# Tuning a minibinder against a SpoVT-AbrB domain protein

The target is a SpoVT-AbrB domain-containing protein from Streptosporangiales.

Target sequence: MFVIRLGDGRLRVPRSLTSADGRLIGNAYVEIAPGEPDYERYLSEAITEEEAAERRRRWREDNDELERVFQAFKAEQE

Starting minibinder, 70 residues: GFQDVMIAENKKDSYLILLIDKNGNVYVAEVPKSISEEAIAEGNYFFLKDKIKKASKIMTELAKKVRKLQ

In silico complex, binder last:
Amino acid sequence: MFVIRLGDGRLRVPRSLTSADGRLIGNAYVEIAPGEPDYERYLSEAITEEEAAERRRRWREDNDELERVFQAFKAEQE
Amino acid sequence: GFQDVMIAENKKDSYLILLIDKNGNVYVAEVPKSISEEAIAEGNYFFLKDKIKKASKIMTELAKKVRKLQ
């Protein structure tokens, strides 16, 4: 999960969210414009859209390996 | 929330995914394929809490090994 700097200067920031009753949990992105609270703090840790795309490619490679390992594990348990 | 998501199984109508929290605990959820791989990779997803279960010890160790690959 990472903060992404968009071409127009907005930041896409990951937030962990829980519904009011606590039954729905997950993550979402919110967009923060220059001048909004915490903008500069998030900017200091942001990556470019190009770097985000590269990290997404690496994520796919890691998942391919895990899927292969998991299939081998299932075959051994049968 | 969760800091990382991995696809453990690509089923016909769903993914079986592993979710890793900030402390390294690993959980399992089954998600409809209506949620794209790109959305999962970017961490933009939601589940019912009762559909998320702690992963077995073996699944947890496998997920950790894959995350450490260079």

Every structure and outcome here is a computational prediction of the binding interface, not a measurement.

## Around the target's W59 and V69

Will the binder changes I7L, E38Y and A41F let it engage the target more strongly? No, predicted binding is far weaker than for the template, meaning the best design so far, here the starting one. In the template, I7 lies against target W59 and N63, A41 also meets W59, and E38 grazes target R56. The mutant has no reliable pose. Reshaping both neighbors of the tryptophan may crowd it, though no single change can be blamed.

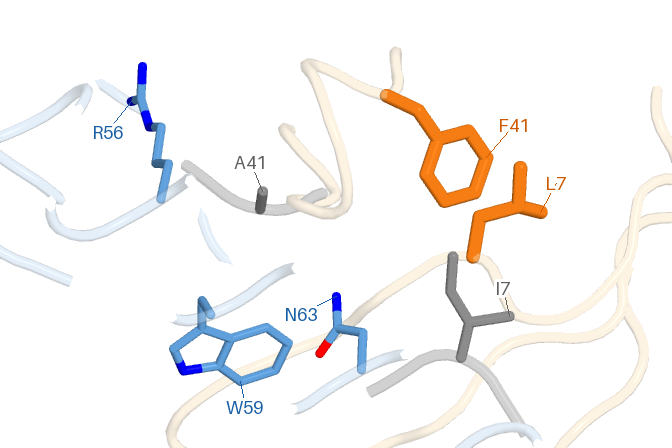
I7L and A41F beside target R56, W59 and N63, with old side chains in gray, new ones in orange and target residues in blue. The close-ups each come from a single predicted structure, whose polar contacts are dashed; only those that persist from model to model count as bonds in the text.

Where does the L62Q and L69N mutant land relative to the template? Below it in the predictions, with its placement uncertain. L62, on the binder's second helix, normally rests against target V69, while binder L69 has no lasting contact. A polar glutamine is probably a poor partner for that greasy valine.

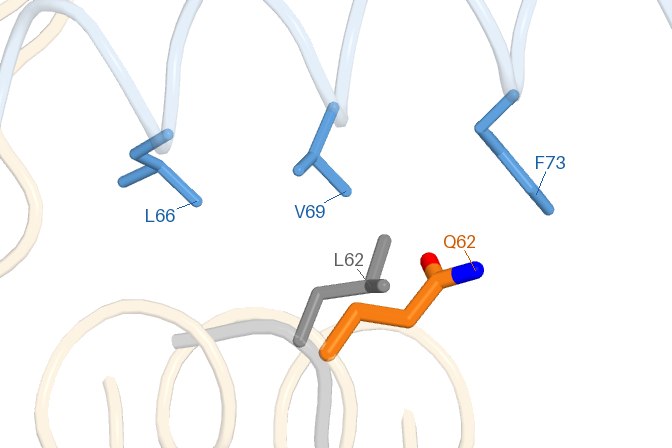
L62Q, laid onto the template's pose, near target L66, V69 and F73.

Would Q3F disrupt binding? Yes, it is predicted to. Q3, on the binder's first strand, only brushes target M1, and the phenylalanine version cannot be placed reliably. So light a contact does not explain the loss.

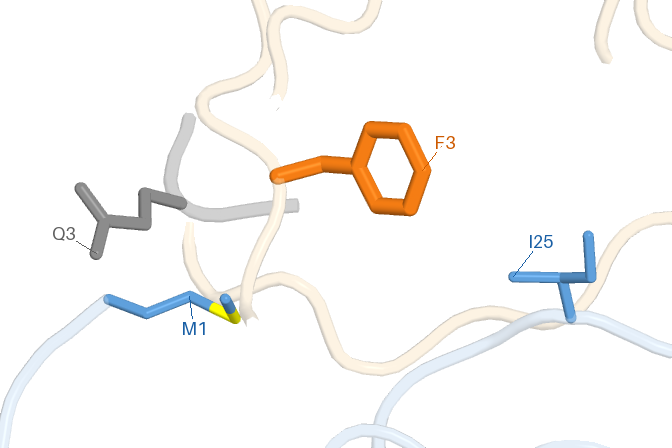
Q3F with target M1 and I25.

Is a mutant with I7E and E38R expected to keep, gain or lose binding? It is likely to lose a great deal, and no clear pose emerges. I7E puts a charge where isoleucine covered target W59, and E38R brings a positive side chain near the target's positive R56. Either could plausibly hurt.

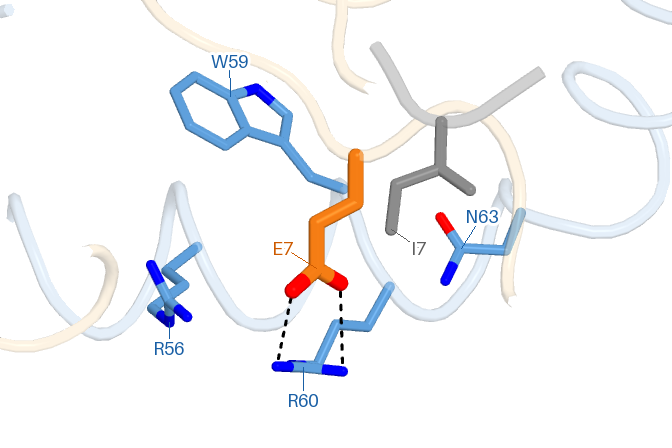
I7E among target R56, W59, R60 and N63.

Will A8G with A41L give a stronger hold on the target? No, the computed hold is weaker and the pose doubtful. Binder A8 sits lightly against target L66, E67 and F70, and a flexible glycine may loosen its strand. On the binder's first helix, leucine may be too large for the spot A41 fills beside target W59.

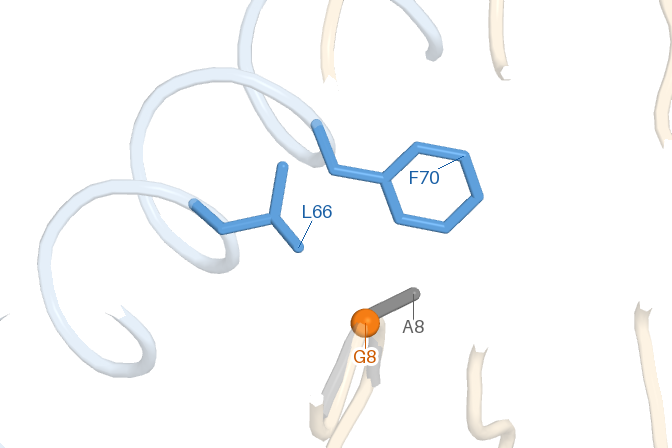
A8G next to target L66 and F70.

## The target's strand edge and helical face

Where do L18F and L48E together place the design? Below the template in predicted binding, with no dependable pose. Binder L18 skims target L66, and binder L48 skims target R23 and L24. These faint contacts explain little, although both leucines sit in strands and might support the binder's own fold.

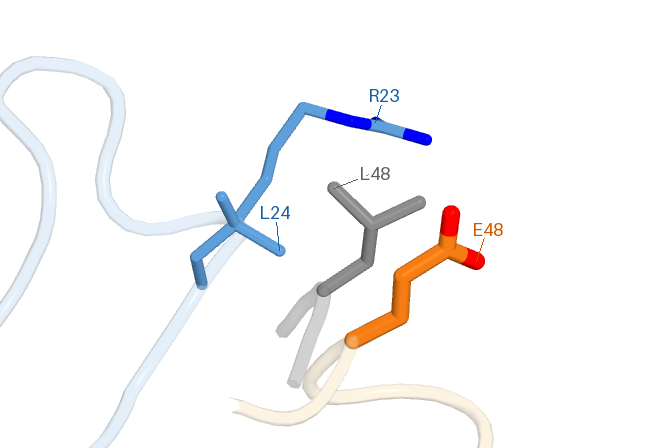
L48E beside target R23 and L24.

Would F2M with I40E disrupt binding? Yes, severely, according to the prediction, which settles on no clear arrangement. In the template, binder F2 leans on target I25 and binder I40 on target W59. Burying a glutamate against tryptophan is probably costly, and methionine may cover I25 less well than a ring does.

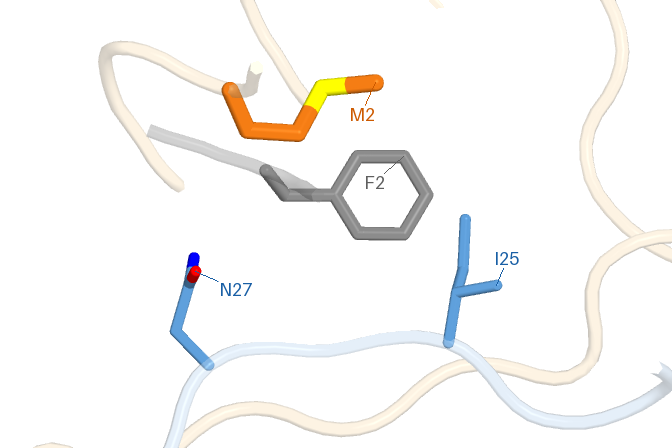
F2M near target I25 and N27.

Should we expect A8K and L62H to keep, gain or lose binding? A large loss is likely, and the mutant's position is unresolved. A long, charged lysine replaces the small alanine near target L66 and F70, while a polar histidine replaces the leucine on target V69. Both seem ill suited to this hydrophobic face.

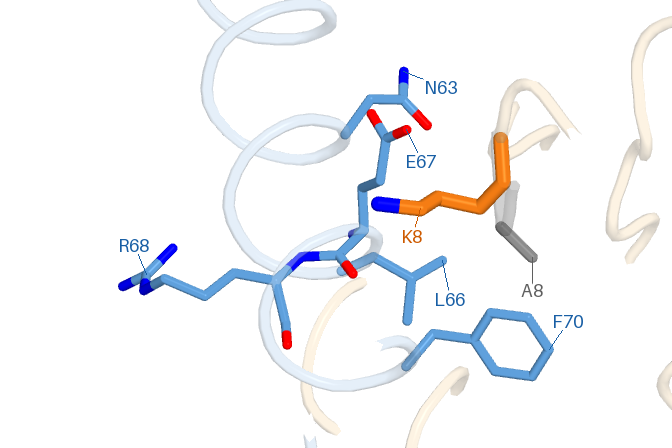
A8K, overlaid on the template's pose, with target N63, L66, E67, R68 and F70.

## Along the target's helix, from R56 to K74

Will N10K and E38D let the binder engage more strongly? Yes, predicted binding is stronger, and this mutant becomes the template. Binder position 10 keeps its backbone hydrogen bond to target E67. Where E38 hardly reached target R56, the shorter D38 forms salt bridges with R56 and R60. Binder E42 also gains a salt bridge to target R12, and binder G43 pairs its backbone with that of target N27. The contacts suggest a better placed negative charge, but neither change is tested alone.

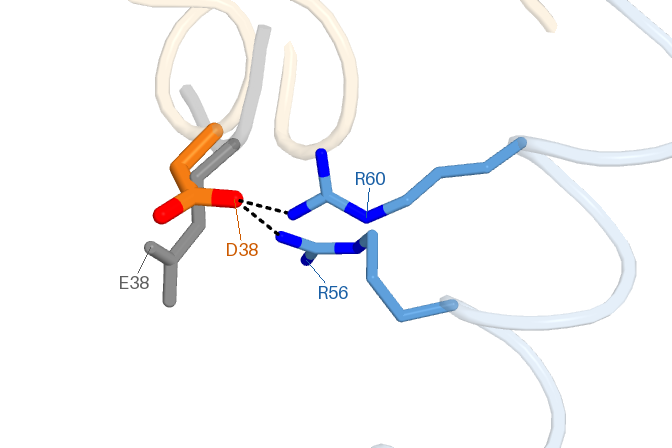
E38D with target R56 and R60.

Where does a mutant with E37R and L62K land against this new template? Far below it in the predictions, without a trustworthy pose. Binder E37 had a salt bridge to target R60, which charge reversal could turn into repulsion. Binder L62 nestled against target V69 and F70, a surface unlikely to welcome lysine's charge.

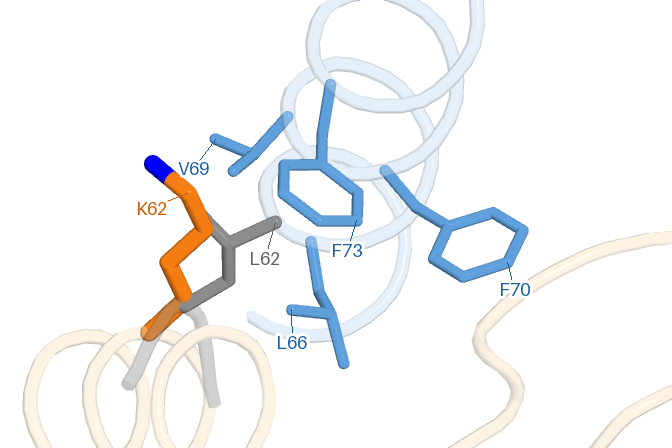
L62K among target L66, V69, F70 and F73.

Would D4L, E9Q and L16D disrupt binding? Yes, modelled binding falls. Binder E9 touched target F70, hydrogen-bonded to Q71 and formed a salt bridge with K74, whereas Q9 makes only glancing contacts. L16D gives up a hydrophobic contact with F70 as well. The new L4 reaches target W59, but binder V5 and I40 lose their hold on that residue. Uncovering F70 may be part of the cost, even though binder A8 shifts onto it.

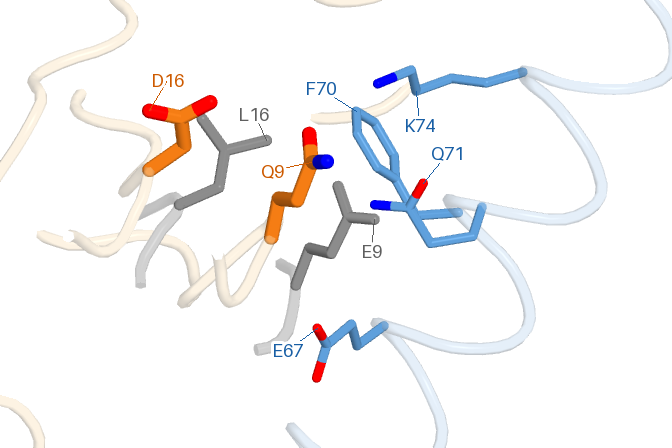
E9Q and L16D with target E67, F70, Q71 and K74.

Is I7V expected to keep, gain or lose binding? It is likely to lose binding. Like isoleucine, valine sits against target W59 and N63 and keeps the backbone hydrogen bond to N63. Elsewhere, binder E37 gains contact with W59 and binder E42 loses its salt bridge to target R12. Valine, one carbon smaller, may fill the site less snugly, but the local contacts show no clear cause.

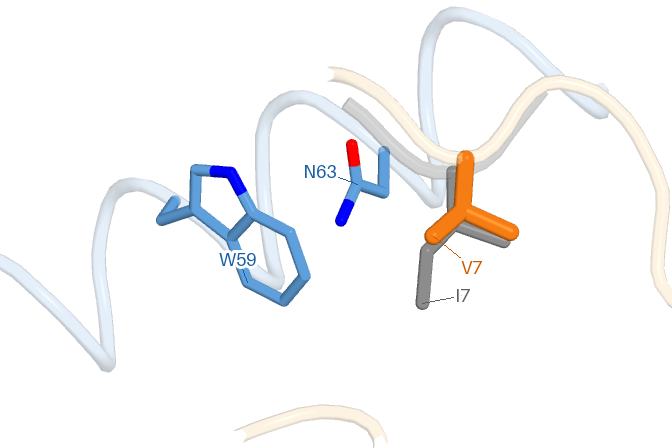
I7V against target W59 and N63.

Will D4F strengthen the binder's grip? No, the predicted grip is weaker. Neither side chain holds a steady contact with the target, so the effect may be indirect. Binder D38 and E42 lose their salt bridges to target R56 and R12 respectively, and new contacts, such as binder K49 against target I25, apparently do not compensate.

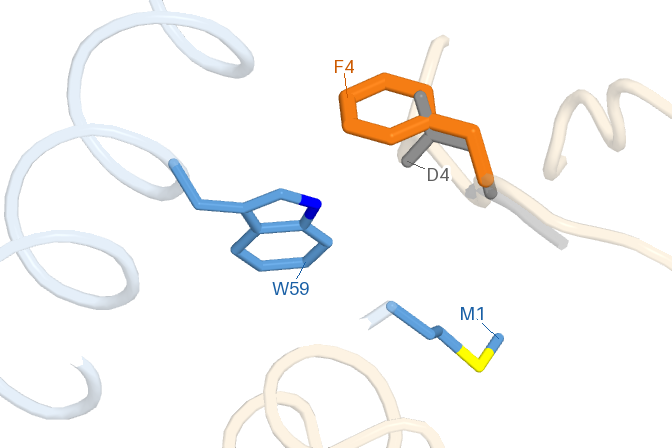
D4F with target M1 and W59.

Where does the combination of M6A, A41Q and K54P land? It is computed to fall below the template. Binder M6 lay against target L66, which alanine scarcely reaches. Q41 keeps alanine's contacts with target R56 and W59, and binder position 54, in a loop, has no steady contact either way. Lost packing at L66 is the most visible explanation, though the other changes may contribute.

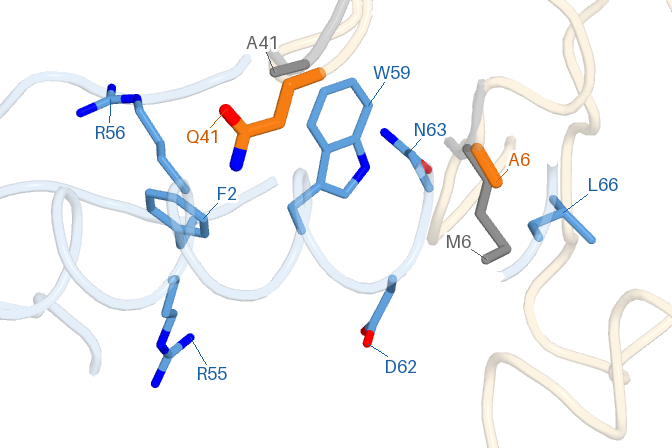
A41Q and M6A among target residues including R56, W59, N63 and L66.

Would D4L with V5L disrupt binding? Yes, that is the prediction. L4 gains contact with target W59, but binder position 5 loses its backbone hydrogen bond to it. Binder A8 slides from target L66 toward F70 and Q71, and binder D38 loses its salt bridge to target R56. Both mutants containing D4L show the same shifts at positions 5 and 8, suggesting that this leucine pulls the strand out of place.

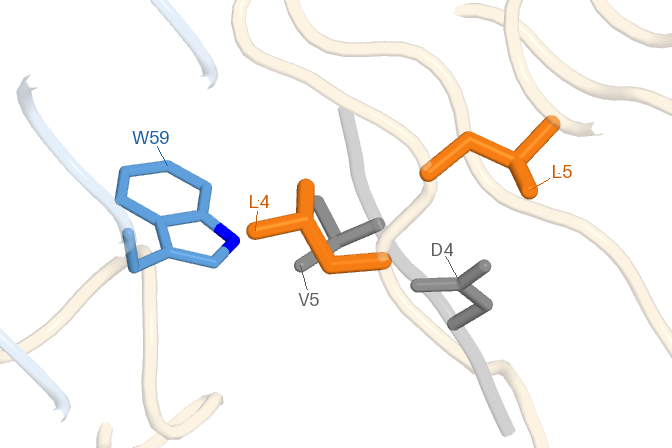
D4L and V5L near target W59, with the old binder laid onto the new pose.

## The target's strands, from R12 to Y29

Should E9Q with E42D keep, gain or lose binding? It is likely to keep it at about the same level, so the template stays. Binder D42 preserves glutamate's salt bridges to target R12 and R56 and its contact with Y29. Q9 gives up the bonds to target Q71 and K74, which suggests they are dispensable, unless E42D offsets the loss.

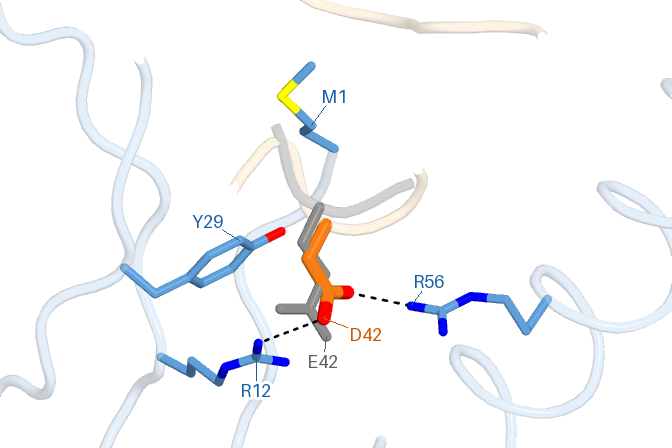
E42D with target M1, R12, Y29 and R56.

Will F47I let the binder engage more strongly? Yes, it is predicted to, and the change joins the template. Position 47, on the binder's fourth strand, keeps its backbone pairing with target I25, and isoleucine adds side-chain contact with that residue. Beta-branched side chains also favor strands, so both packing and backbone preference may help.

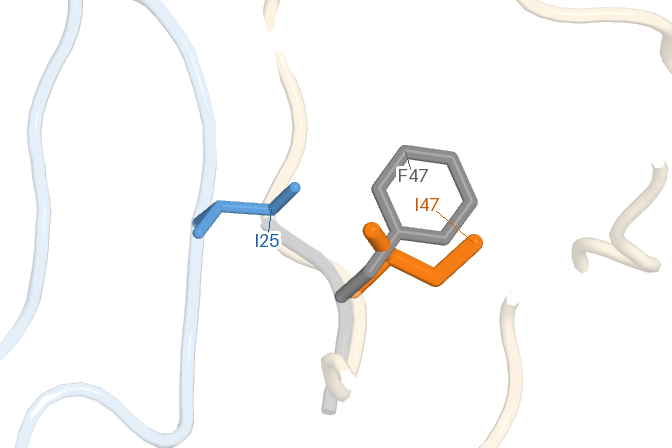
F47I beside target I25.

Where does a mutant with I40L, Y45F and F46L land relative to the template? Above it in the predictions, so these changes are kept. L40 meets target W59 as isoleucine did, and F45, like tyrosine, only grazes target I25, G26 and N27. L46 retains contact with target L17 and I25 but no longer covers G26. Binder G1 and F2 gain backbone hydrogen bonds to target S16 and N27 respectively. The binder may sit better overall, but no one change can take the credit.

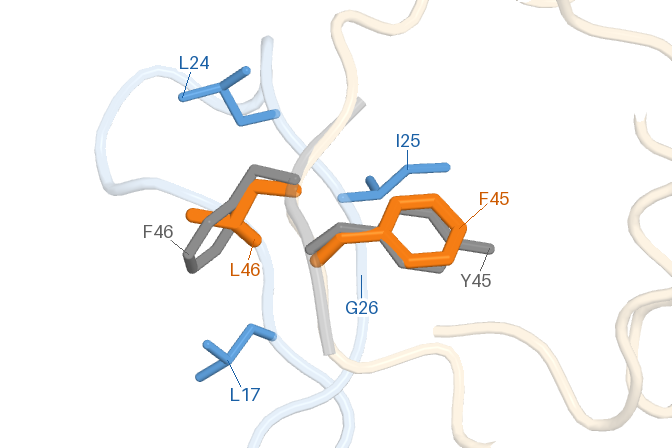
F46L and Y45F with target L17, L24, I25 and G26.

## The whole interface

The best design carries N10K, E38D, I40L, Y45F, F46L and F47I. Its predicted binding is far better than the starting design's, and its interface is modelled with confidence.

Final sequence: GFQDVMIAEKKKDSYLILLIDKNGNVYVAEVPKSISEDALAEGNFLILKDKIKKASKIMTELAKKVRKLQ

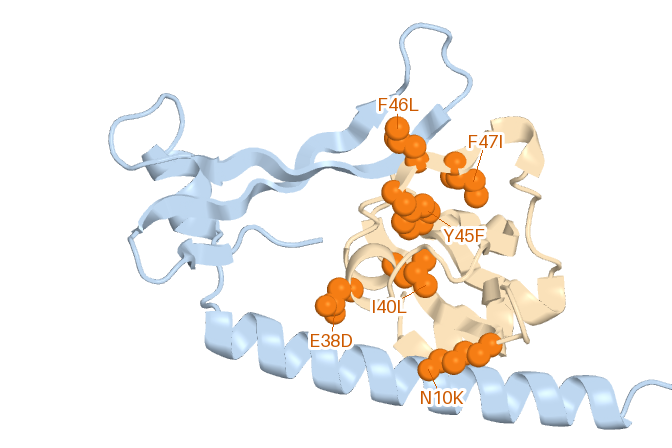
The final complex, with the target in pale blue, the binder in pale orange and side chains that differ from the start as orange spheres.

Along the target's helix, the predictions favor hydrophobic side chains of the right size. Target W59 is best served by isoleucine at binder position 7, leucine or isoleucine at 40 and a small alanine at 41. Farther along, binder M6, A8, L16, I58, M59 and L62 cover target L66, V69, F70 and F73.

At the target's arginines, the predictions favor acids: aspartate at binder position 38 for R56, and glutamate or aspartate at 42 for R12 and R56. At the target's strand edge, they favor backbone pairing through binder positions 43, 47 and 49, with aliphatic side chains at 46 and 47 against target I25.

The clearest changes to avoid are I7V, Q3F and D4F, each of which lowers predicted binding on its own. With less certainty, because they come from combined changes, the predictions also disfavor charges at binder positions 7, 8, 16 and 40, polar residues at 62, arginine at 37 or 38, leucine at 4 and larger side chains at 41.